# Antibody Fv variants against a Methanobrevibacter DUF488 protein

The target was a DUF488 domain-containing protein from Methanobrevibacter.

Target sequence: MEIFTMVSSRKSAEEFFNNINQNKIELVLDVRLHNHSQLLGFTKGTDLEYFLDNISSCKYVHDERFCQTEEVLENYRKKIINWEEFEKKYLEFIEKRDMVTLFNKKYGNLHNVLILCSGKSPKTCHGRLLAQKLAKPPKKVIYL

Starting Fv, numbered sequentially along each chain: VH: QVQLQQSDAELVKPGASVKISCKASGYGAIKVVLHWVKQKPEQGLEWIGYIAMLIDLIKYNEKFKGKATLTADKSSSTAYMQLNSLTSEDSAVYFCKMGNYKYWGQGTTLTVSS VL: DIVMTQSQKFMSTSLGNRVSVTCKASQNVRDYVAWFQQKPGQSPKTLIYSASTRFSGVPDRFTGSGSGTDFTLTINNVQSEDLAEYFCQQYNDNPNTFGGGTKLEIK

The two are predicted to dock like this:
Amino acid sequence: MEIFTMVSSRKSAEEFFNNINQNKIELVLDVRLHNHSQLLGFTKGTDLEYFLDNISSCKYVHDERFCQTEEVLENYRKKIINWEEFEKKYLEFIEKRDMVTLFNKKYGNLHNVLILCSGKSPKTCHGRLLAQKLAKPPKKVIYL
Amino acid sequence: QVQLQQSDAELVKPGASVKISCKASGYGAIKVVLHWVKQKPEQGLEWIGYIAMLIDLIKYNEKFKGKATLTADKSSSTAYMQLNSLTSEDSAVYFCKMGNYKYWGQGTTLTVSS
Amino acid sequence: DIVMTQSQKFMSTSLGNRVSVTCKASQNVRDYVAWFQQKPGQSPKTLIYSASTRFSGVPDRFTGSGSGTDFTLTINNVQSEDLAEYFCQQYNDNPNTFGGGTKLEIK
């Protein structure tokens, strides 16, 4: 299984769906707790699911079991915690919720899975932390 | 539930152009991704391309680049396919289809008569 | 381009029988195969998508199976209204491609 990351910003629709198609992505796992923003005209979860189904041969899942909690997200927005503390808490939730086992049970038969998160870059978003735990050496996370 | 209504059959001369329409109606019609398919008797079905009206995304089968041009009118949720430099090989039934596999329009018969 | 092959151009059967229409892809298309029914003078209608998922309103006697390269549409208890041509389609890759069709006759 190959694991990819991509963020919901800074890409045209053409770039976004070309990445999905060229990499034969079977599933977009959306780890954004709030997926209601229509950034760039297509990133709202319900519309993204629709376009992935109709443009790409690709499934979309928004499963809150893989997302950061509302409390931690609010604390980060209110500057009660910094980004380092936000990421540390997400790593703790990955272990506490046993997200790797949950993922393998539900999606382990897939070959190419994309973790979709928010942020500036797929290399620095919180979704990369989950992606790094899911990737099995010698395979590394592919940052799109 | 979205429904697809295509324009009427066309009889045209070689060398002309034609513009076939596919109107999507119903809730969510503007979001529809419309695929175009050519069907010739005895030669089967060929995929031409798609247009995602809401996000201005168009893809062509390389075979049909230069032959077909896909456009849309978002205000009416209507897609158009223009076929240029018509020959007898362009005589076929043309369908619009919702997404990869969902609902088909009724088809538009194009006859190119020399 | 991925070639979809329906080796059976014509099939003949009797009412109540079970028939299988086959489709072979030239490369792995995972589960991204659909089946369509086209009656004479009509547009195609979707029967199956994702290789085995029945489309809305399609009778239970239509079933799809297979993955990868080998796909089958099975029609149980064939009815007179099943007189049609049946096509497979892969939508794993662009361009999407279709099988050549299988015409089912009922005698």

All structures and binding outcomes described here were predicted by computer, and none was measured.

## Light CDR3 and heavy CDR2

The first candidate changed light tyrosine 91 to phenylalanine and light aspartate 93 to glycine, which together had a neutral influence on predicted binding. Light Phe91 kept the hydrogen bond to target Ser57, as expected for a bond made through the binder's backbone. Light Gly93 gave up the salt bridge to target Lys24. Possibly in compensation, light Arg30 traded its hydrogen bond to the target Lys24 backbone for a salt bridge with target Glu26, and heavy Ile55 gained contact with target Ala13 and Phe17. The starting design remained the running best.

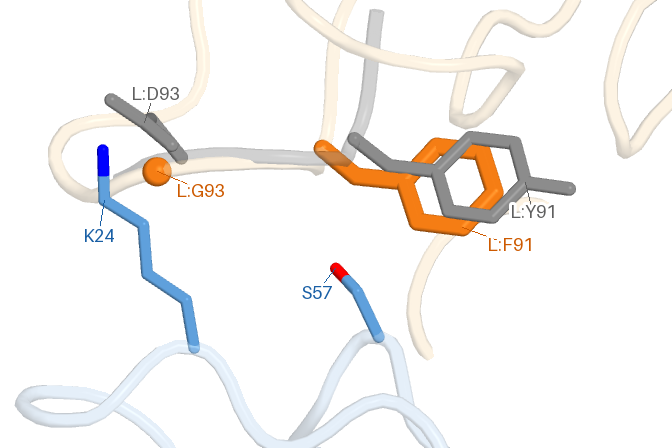
Light tyrosine 91 to phenylalanine and aspartate 93 to glycine near target Lys24 and Ser57, with old side chains in gray, new ones in orange and target residues in blue. Throughout, dashed lines are the polar contacts of just the one model drawn; some don't hold up in repeat predictions, and the text doesn't count them.

For heavy isoleucine 55 to phenylalanine, the predicted binding outcome against the running best was a gain. The isoleucine had rested against target Phe51, whereas the phenylalanine also reached target Ala13, Gly41 and Phe42. The larger, flat ring probably filled this mostly nonpolar patch more completely. Elsewhere, heavy Asn100, heavy Tyr101 and light Arg30 picked up contacts, while heavy Lys31 drew away from target Tyr50 and heavy Leu54 from target Phe51. This candidate became the running best.

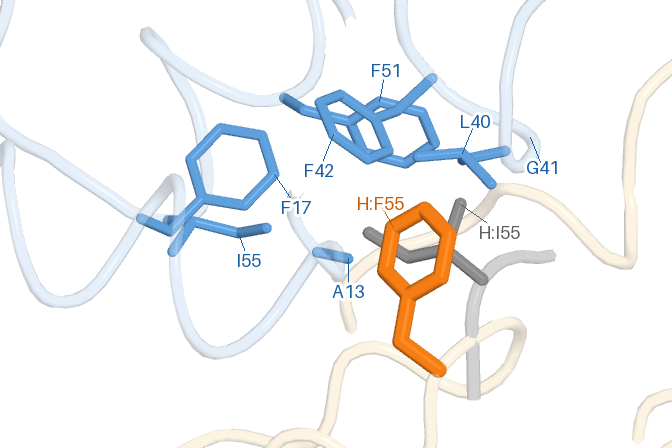
Heavy isoleucine 55 to phenylalanine, with target Ala13, Gly41, Phe42 and Phe51.

## Heavy CDR1 and the surrounding loops

The variant with heavy lysine 31 to proline and heavy leucine 57 to serine was predicted to bind far less tightly than the running best. Heavy Lys31 had formed a salt bridge with target Asp47, and heavy Leu57 had lain against target Glu14 and Ile55. The variant could not be placed reliably on the target, so its contacts were unknown. Loss of the charge, a constrained backbone or reduced nonpolar surface could each have contributed.

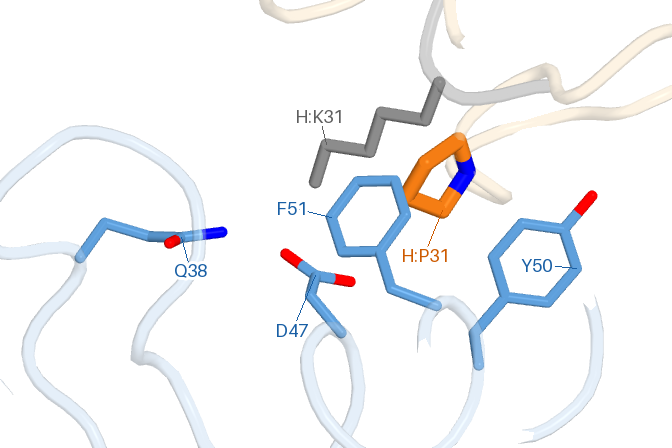
Heavy lysine 31 to proline, with target Asp47, Tyr50 and Phe51.

The modelled affinity conferred by heavy lysine 31 to tyrosine with heavy leucine 57 to methionine trailed that of the running best by a wide margin. Again, no dependable bound structure emerged. Methionine roughly preserves the size and nonpolar character of leucine, but tyrosine cannot replace a salt bridge to target Asp47. That made heavy position 31 the likelier cause, although this pair did not isolate it.

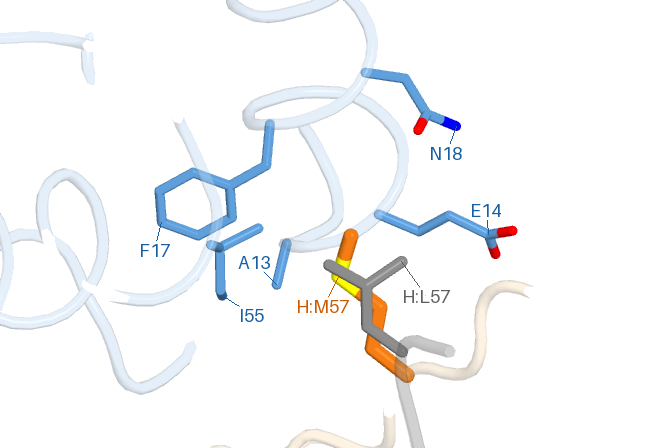
Heavy leucine 57 to methionine, with target Glu14, Phe17 and Ile55.

What light serine 50 to asparagine produced was essentially unaltered predicted binding. Both side chains only grazed target Lys59, which suggested that this CDR2 position lay too far out for a modest polar substitution to matter. The serine was retained.

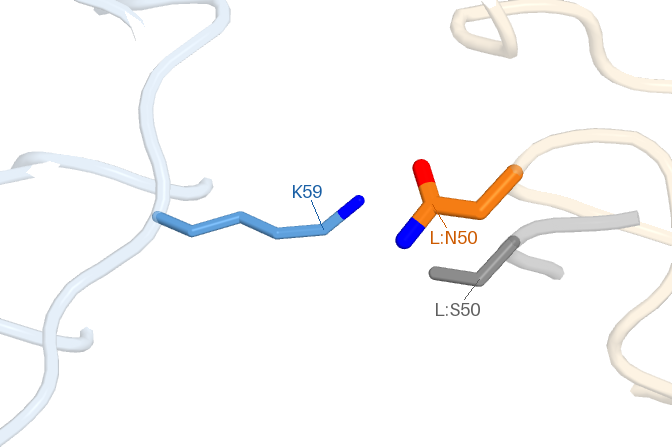
Light serine 50 to asparagine, with target Lys59.

Changing heavy lysine 31 to isoleucine, with nothing else altered, disfavored predicted binding. The isoleucine settled against target Phe51, but the lysine's packing and salt bridge with target Asp47 were gone. A new hydrophobic contact apparently did not repay the loss of the charge pair, and the lysine stayed.

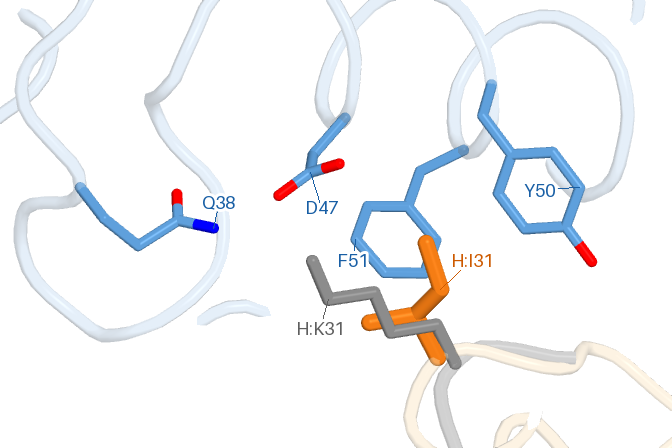
Heavy lysine 31 to isoleucine, with target Asp47, Tyr50 and Phe51.

When heavy lysine 31 to isoleucine was combined with light asparagine 92 to tyrosine, the computed outcome relative to the running best was a loss. Previously, heavy Lys31 had paired with target Asp47, and the backbone of light Asn92 had hydrogen-bonded to target Ser57. The new complex was too uncertain for contacts to be assigned. Because the isoleucine had been unfavorable by itself, the result said little about the tyrosine, except that it did not rescue the design.

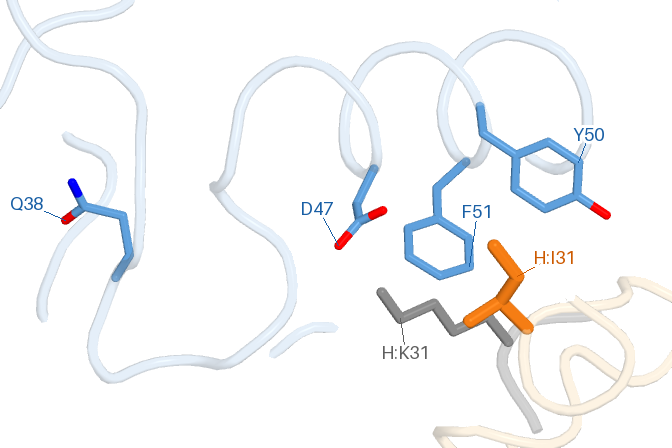
Heavy lysine 31 to isoleucine, with target Gln38, Asp47, Tyr50 and Phe51.

A candidate carrying heavy valine 33 to proline and heavy asparagine 100 to aspartate was modelled as binding much less tightly than the running best. Heavy Val33 had nestled among target Phe51, Asn54 and Ile55, with its backbone hydrogen-bonded to target Tyr50. Heavy Asn100 had made hydrogen bonds to target Asn54 and the backbone of target Asp53. No trustworthy arrangement was found for the variant. Proline lacks a backbone amide hydrogen, and aspartate would bring negative charge near target Asp53, so either change could have been disruptive.

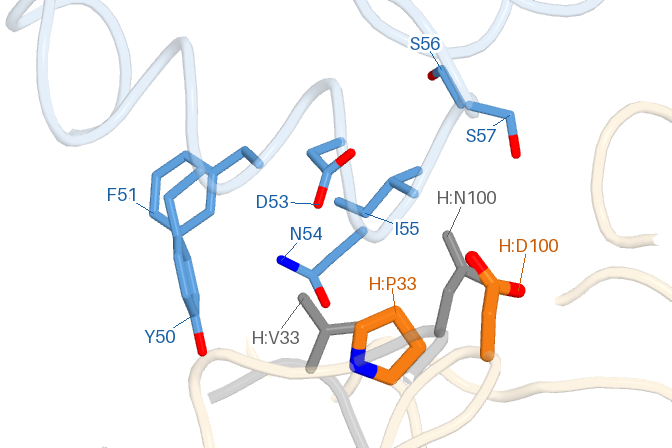
Heavy valine 33 to proline and asparagine 100 to aspartate, with target Tyr50, Phe51, Asp53 and Asn54.

## The CDR1 and CDR3 loops

With light tyrosine 32 to arginine and light asparagine 92 to phenylalanine, predicted affinity exceeded that of the running best. Light Tyr32 had leaned on target Ser57 and Lys59. The arginine stayed against that serine and hydrogen-bonded to its backbone, although it also brought a positive charge close to the lysine. Light Phe92 exchanged a backbone hydrogen bond to target Ser57 for packing against target Lys24, whose long aliphatic stem can accommodate a ring.

Among other shifts, heavy Lys102 formed a salt bridge with target Asp53, and heavy Val33 lost contact with target Phe51. Neither change could be credited separately, and both were carried into the new running best.

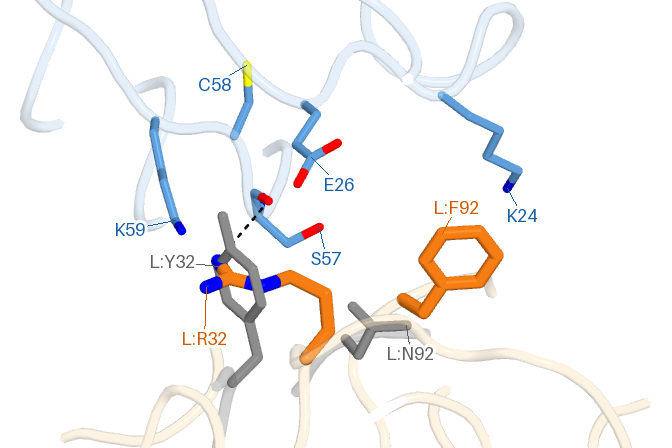
Light tyrosine 32 to arginine and asparagine 92 to phenylalanine, with target Lys24, Ser57 and Lys59.

Heavy glycine 99 to methionine, together with light arginine 30 to serine, produced weaker predicted binding. Where the glycine had scarcely reached target Asn54, the methionine lay against target Tyr50 and Asn54 and bonded to the latter through its backbone. The serine, however, lost the arginine's hydrogen bond to the target Lys24 backbone and its contact with target Glu26. The salt bridge from heavy Lys102 to target Asp53 also disappeared. Either shorter reach in the light chain or added bulk in heavy CDR3 may have outweighed the new packing.

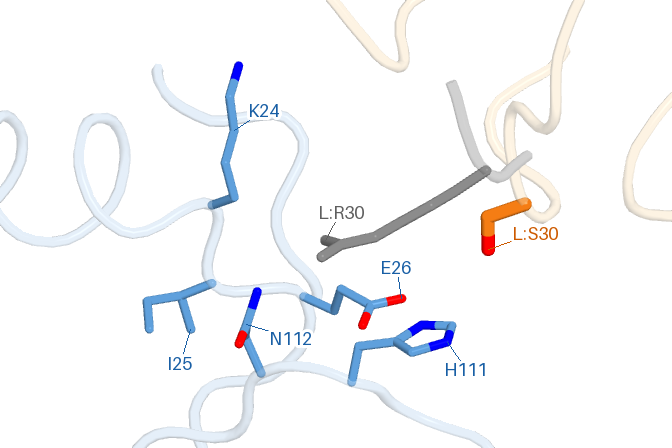
Light arginine 30 to serine, with target Lys24, Glu26 and His111.

The pairing of heavy lysine 31 to phenylalanine with heavy asparagine 100 to alanine strongly disfavored modelled binding. The lysine had engaged target Asp47 and Phe51, and the asparagine had bonded to the target Asp53 backbone. The variant's position on the target was unresolved. Neither new side chain can form a salt bridge or a conventional hydrogen bond, so the loss of polar anchoring was a plausible cause.

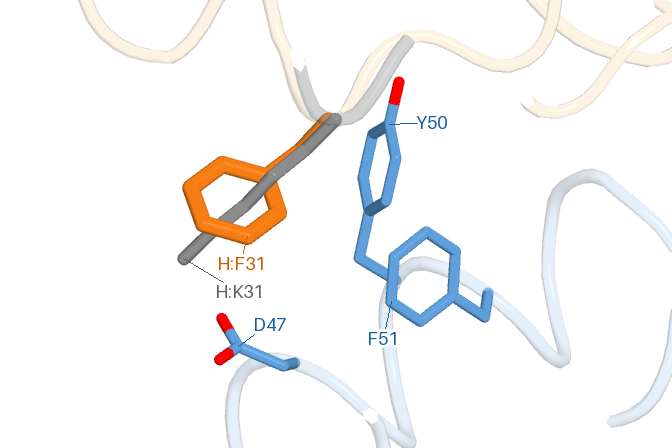
Heavy lysine 31 to phenylalanine, with target Asp47, Tyr50 and Phe51.

The predicted outcome for light aspartate 31 to histidine, compared with the running best, was a loss. The aspartate had formed a salt bridge with target Lys59, whereas the histidine found no lasting contact. Heavy His35 also lost its hydrogen bond to the target Asn54 backbone. Light Arg32 no longer sat near the like charge of target Lys59, but any relief was evidently insufficient.

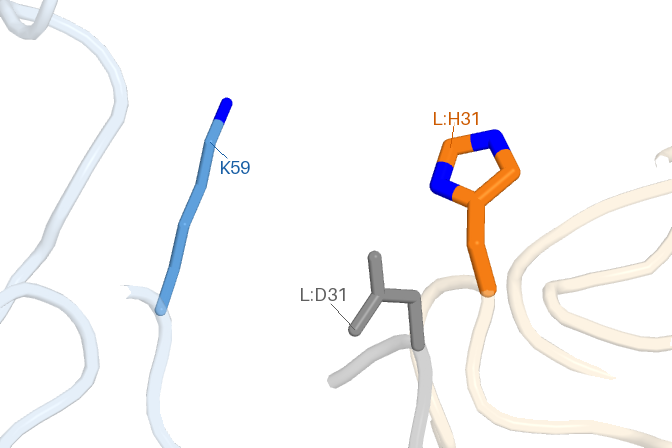
Light aspartate 31 to histidine, with target Lys59.

Taken alone, light aspartate 31 to asparagine gave a variant expected to bind less tightly than the running best. The salt bridge again vanished with nothing in its place, and light Arg32 and target Lys59 again parted. Since asparagine has nearly the shape of aspartate, both substitutions pointed to negative charge as the useful property here. The aspartate was kept.

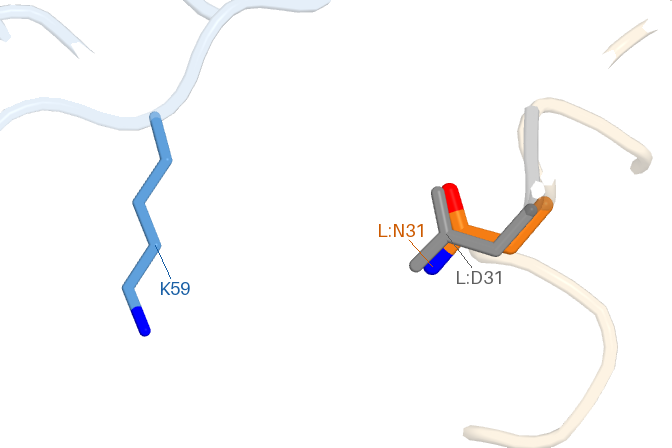
Light aspartate 31 to asparagine, with target Lys59.

## Heavy CDR2 and the CDR1 loops

The computed affinity conferred by heavy leucine 57 to methionine about equalled that of the running best, and the leucine was retained. Both residues rested on Glu14 and Phe17 in a target helix, consistent with a site that accepts either medium-sized nonpolar side chain. Although the background had since changed, this supported attributing the earlier loss with heavy Tyr31 and Met57 mainly to the tyrosine.

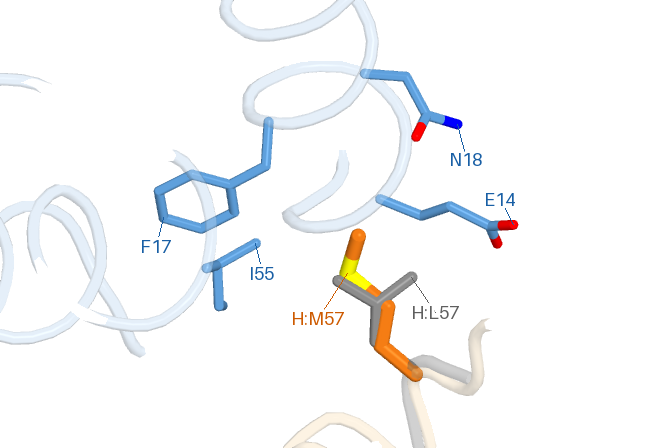
Heavy leucine 57 to methionine, with target Glu14, Phe17, Asn18 and Ile55.

What heavy valine 32 to threonine and light arginine 30 to serine produced was weaker binding in the prediction. Heavy residue 32 only skimmed target Tyr50 in either form. Light Ser30 hydrogen-bonded to target Glu26, and light Arg32 gained a bond to that residue's backbone, but the packing of light Arg30 and its bond to the target Lys24 backbone were lost. Light Ser30 had now appeared in two unfavorable candidates, which implicated the removal of the arginine without isolating it.

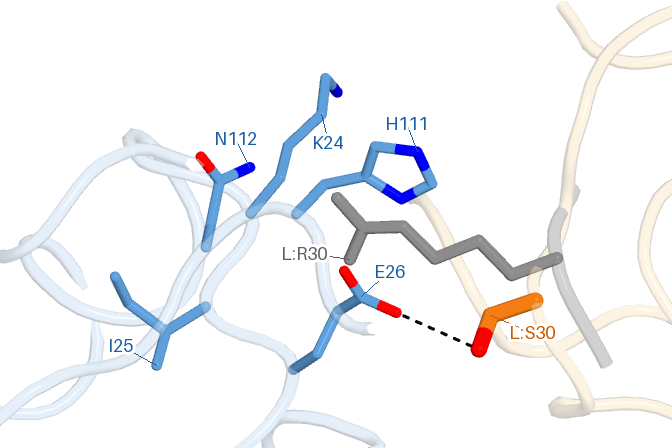
Light arginine 30 to serine, with target Lys24, Ile25 and Glu26.

Changing heavy valine 32 to serine and light arginine 32 to proline favored predicted binding. Light Pro32 remained against target Ser57, giving up the arginine's hydrogen bond but removing its positive charge from beside target Lys59. Heavy Ser32, like the valine, hardly met target Tyr50. Next to it, however, heavy Lys31 regained a backbone hydrogen bond to target Tyr50, and heavy Val33 returned to target Phe51. Heavy Lys102 also added a hydrogen bond to target Asn54. Reduced repulsion, better seating of heavy CDR1 or both may have been responsible, and the two changes entered the running best together.

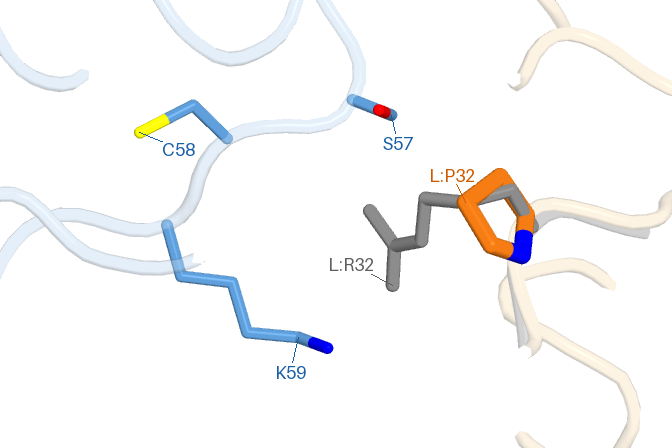
Light arginine 32 to proline, with target Ser57, Cys58 and Lys59.

## The whole interface

That last candidate was the best overall. It differed from the start by heavy valine 32 to serine, heavy isoleucine 55 to phenylalanine, light tyrosine 32 to proline and light asparagine 92 to phenylalanine. Its predicted binding was far better than that of the starting design, and its interface was modelled with moderate confidence.

Final Fv: VH: QVQLQQSDAELVKPGASVKISCKASGYGAIKSVLHWVKQKPEQGLEWIGYIAMLFDLIKYNEKFKGKATLTADKSSSTAYMQLNSLTSEDSAVYFCKMGNYKYWGQGTTLTVSS VL: DIVMTQSQKFMSTSLGNRVSVTCKASQNVRDPVAWFQQKPGQSPKTLIYSASTRFSGVPDRFTGSGSGTDFTLTINNVQSEDLAEYFCQQYFDNPNTFGGGTKLEIK

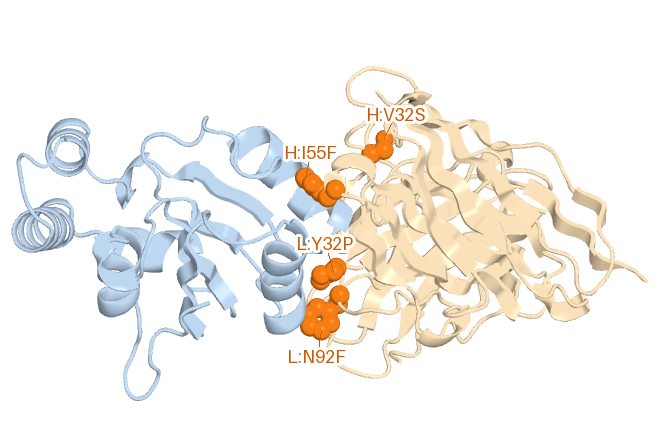
The final complex, with the target in pale blue, the binder in pale orange and side chains that differ from the start as orange spheres.

In the heavy chain, the predictions favored nonpolar packing around target Phe51, flanked by complementary charges. The clearest evidence was for an aromatic ring at heavy position 55, reaching target Ala13, Gly41 and Phe42, and for lysine at heavy position 31, opposite target Asp47. Heavy Val33 and Leu54 added to the packing, and either leucine or methionine suited heavy position 57. Heavy His35, Asn100, Tyr101 and Lys102 supplied polar partners around target Asp53 and Asn54, though none was tested alone.

In the light chain, the predictions favored aspartate at position 31, although its salt bridge to target Lys59 was not among the final design's contacts. Paired changes gave more tentative support to a long arginine at light position 30, a compact, uncharged proline at light position 32 against target Ser57, and phenylalanine at light position 92 against target Lys24. The salt bridge from light Asp93 appeared dispensable in the starting background.

The predictions argued against removing the charge of heavy Lys31 or light Asp31. With less certainty, they also argued against shortening light Arg30, placing proline in heavy CDR1 or replacing heavy Asn100 with aspartate or alanine.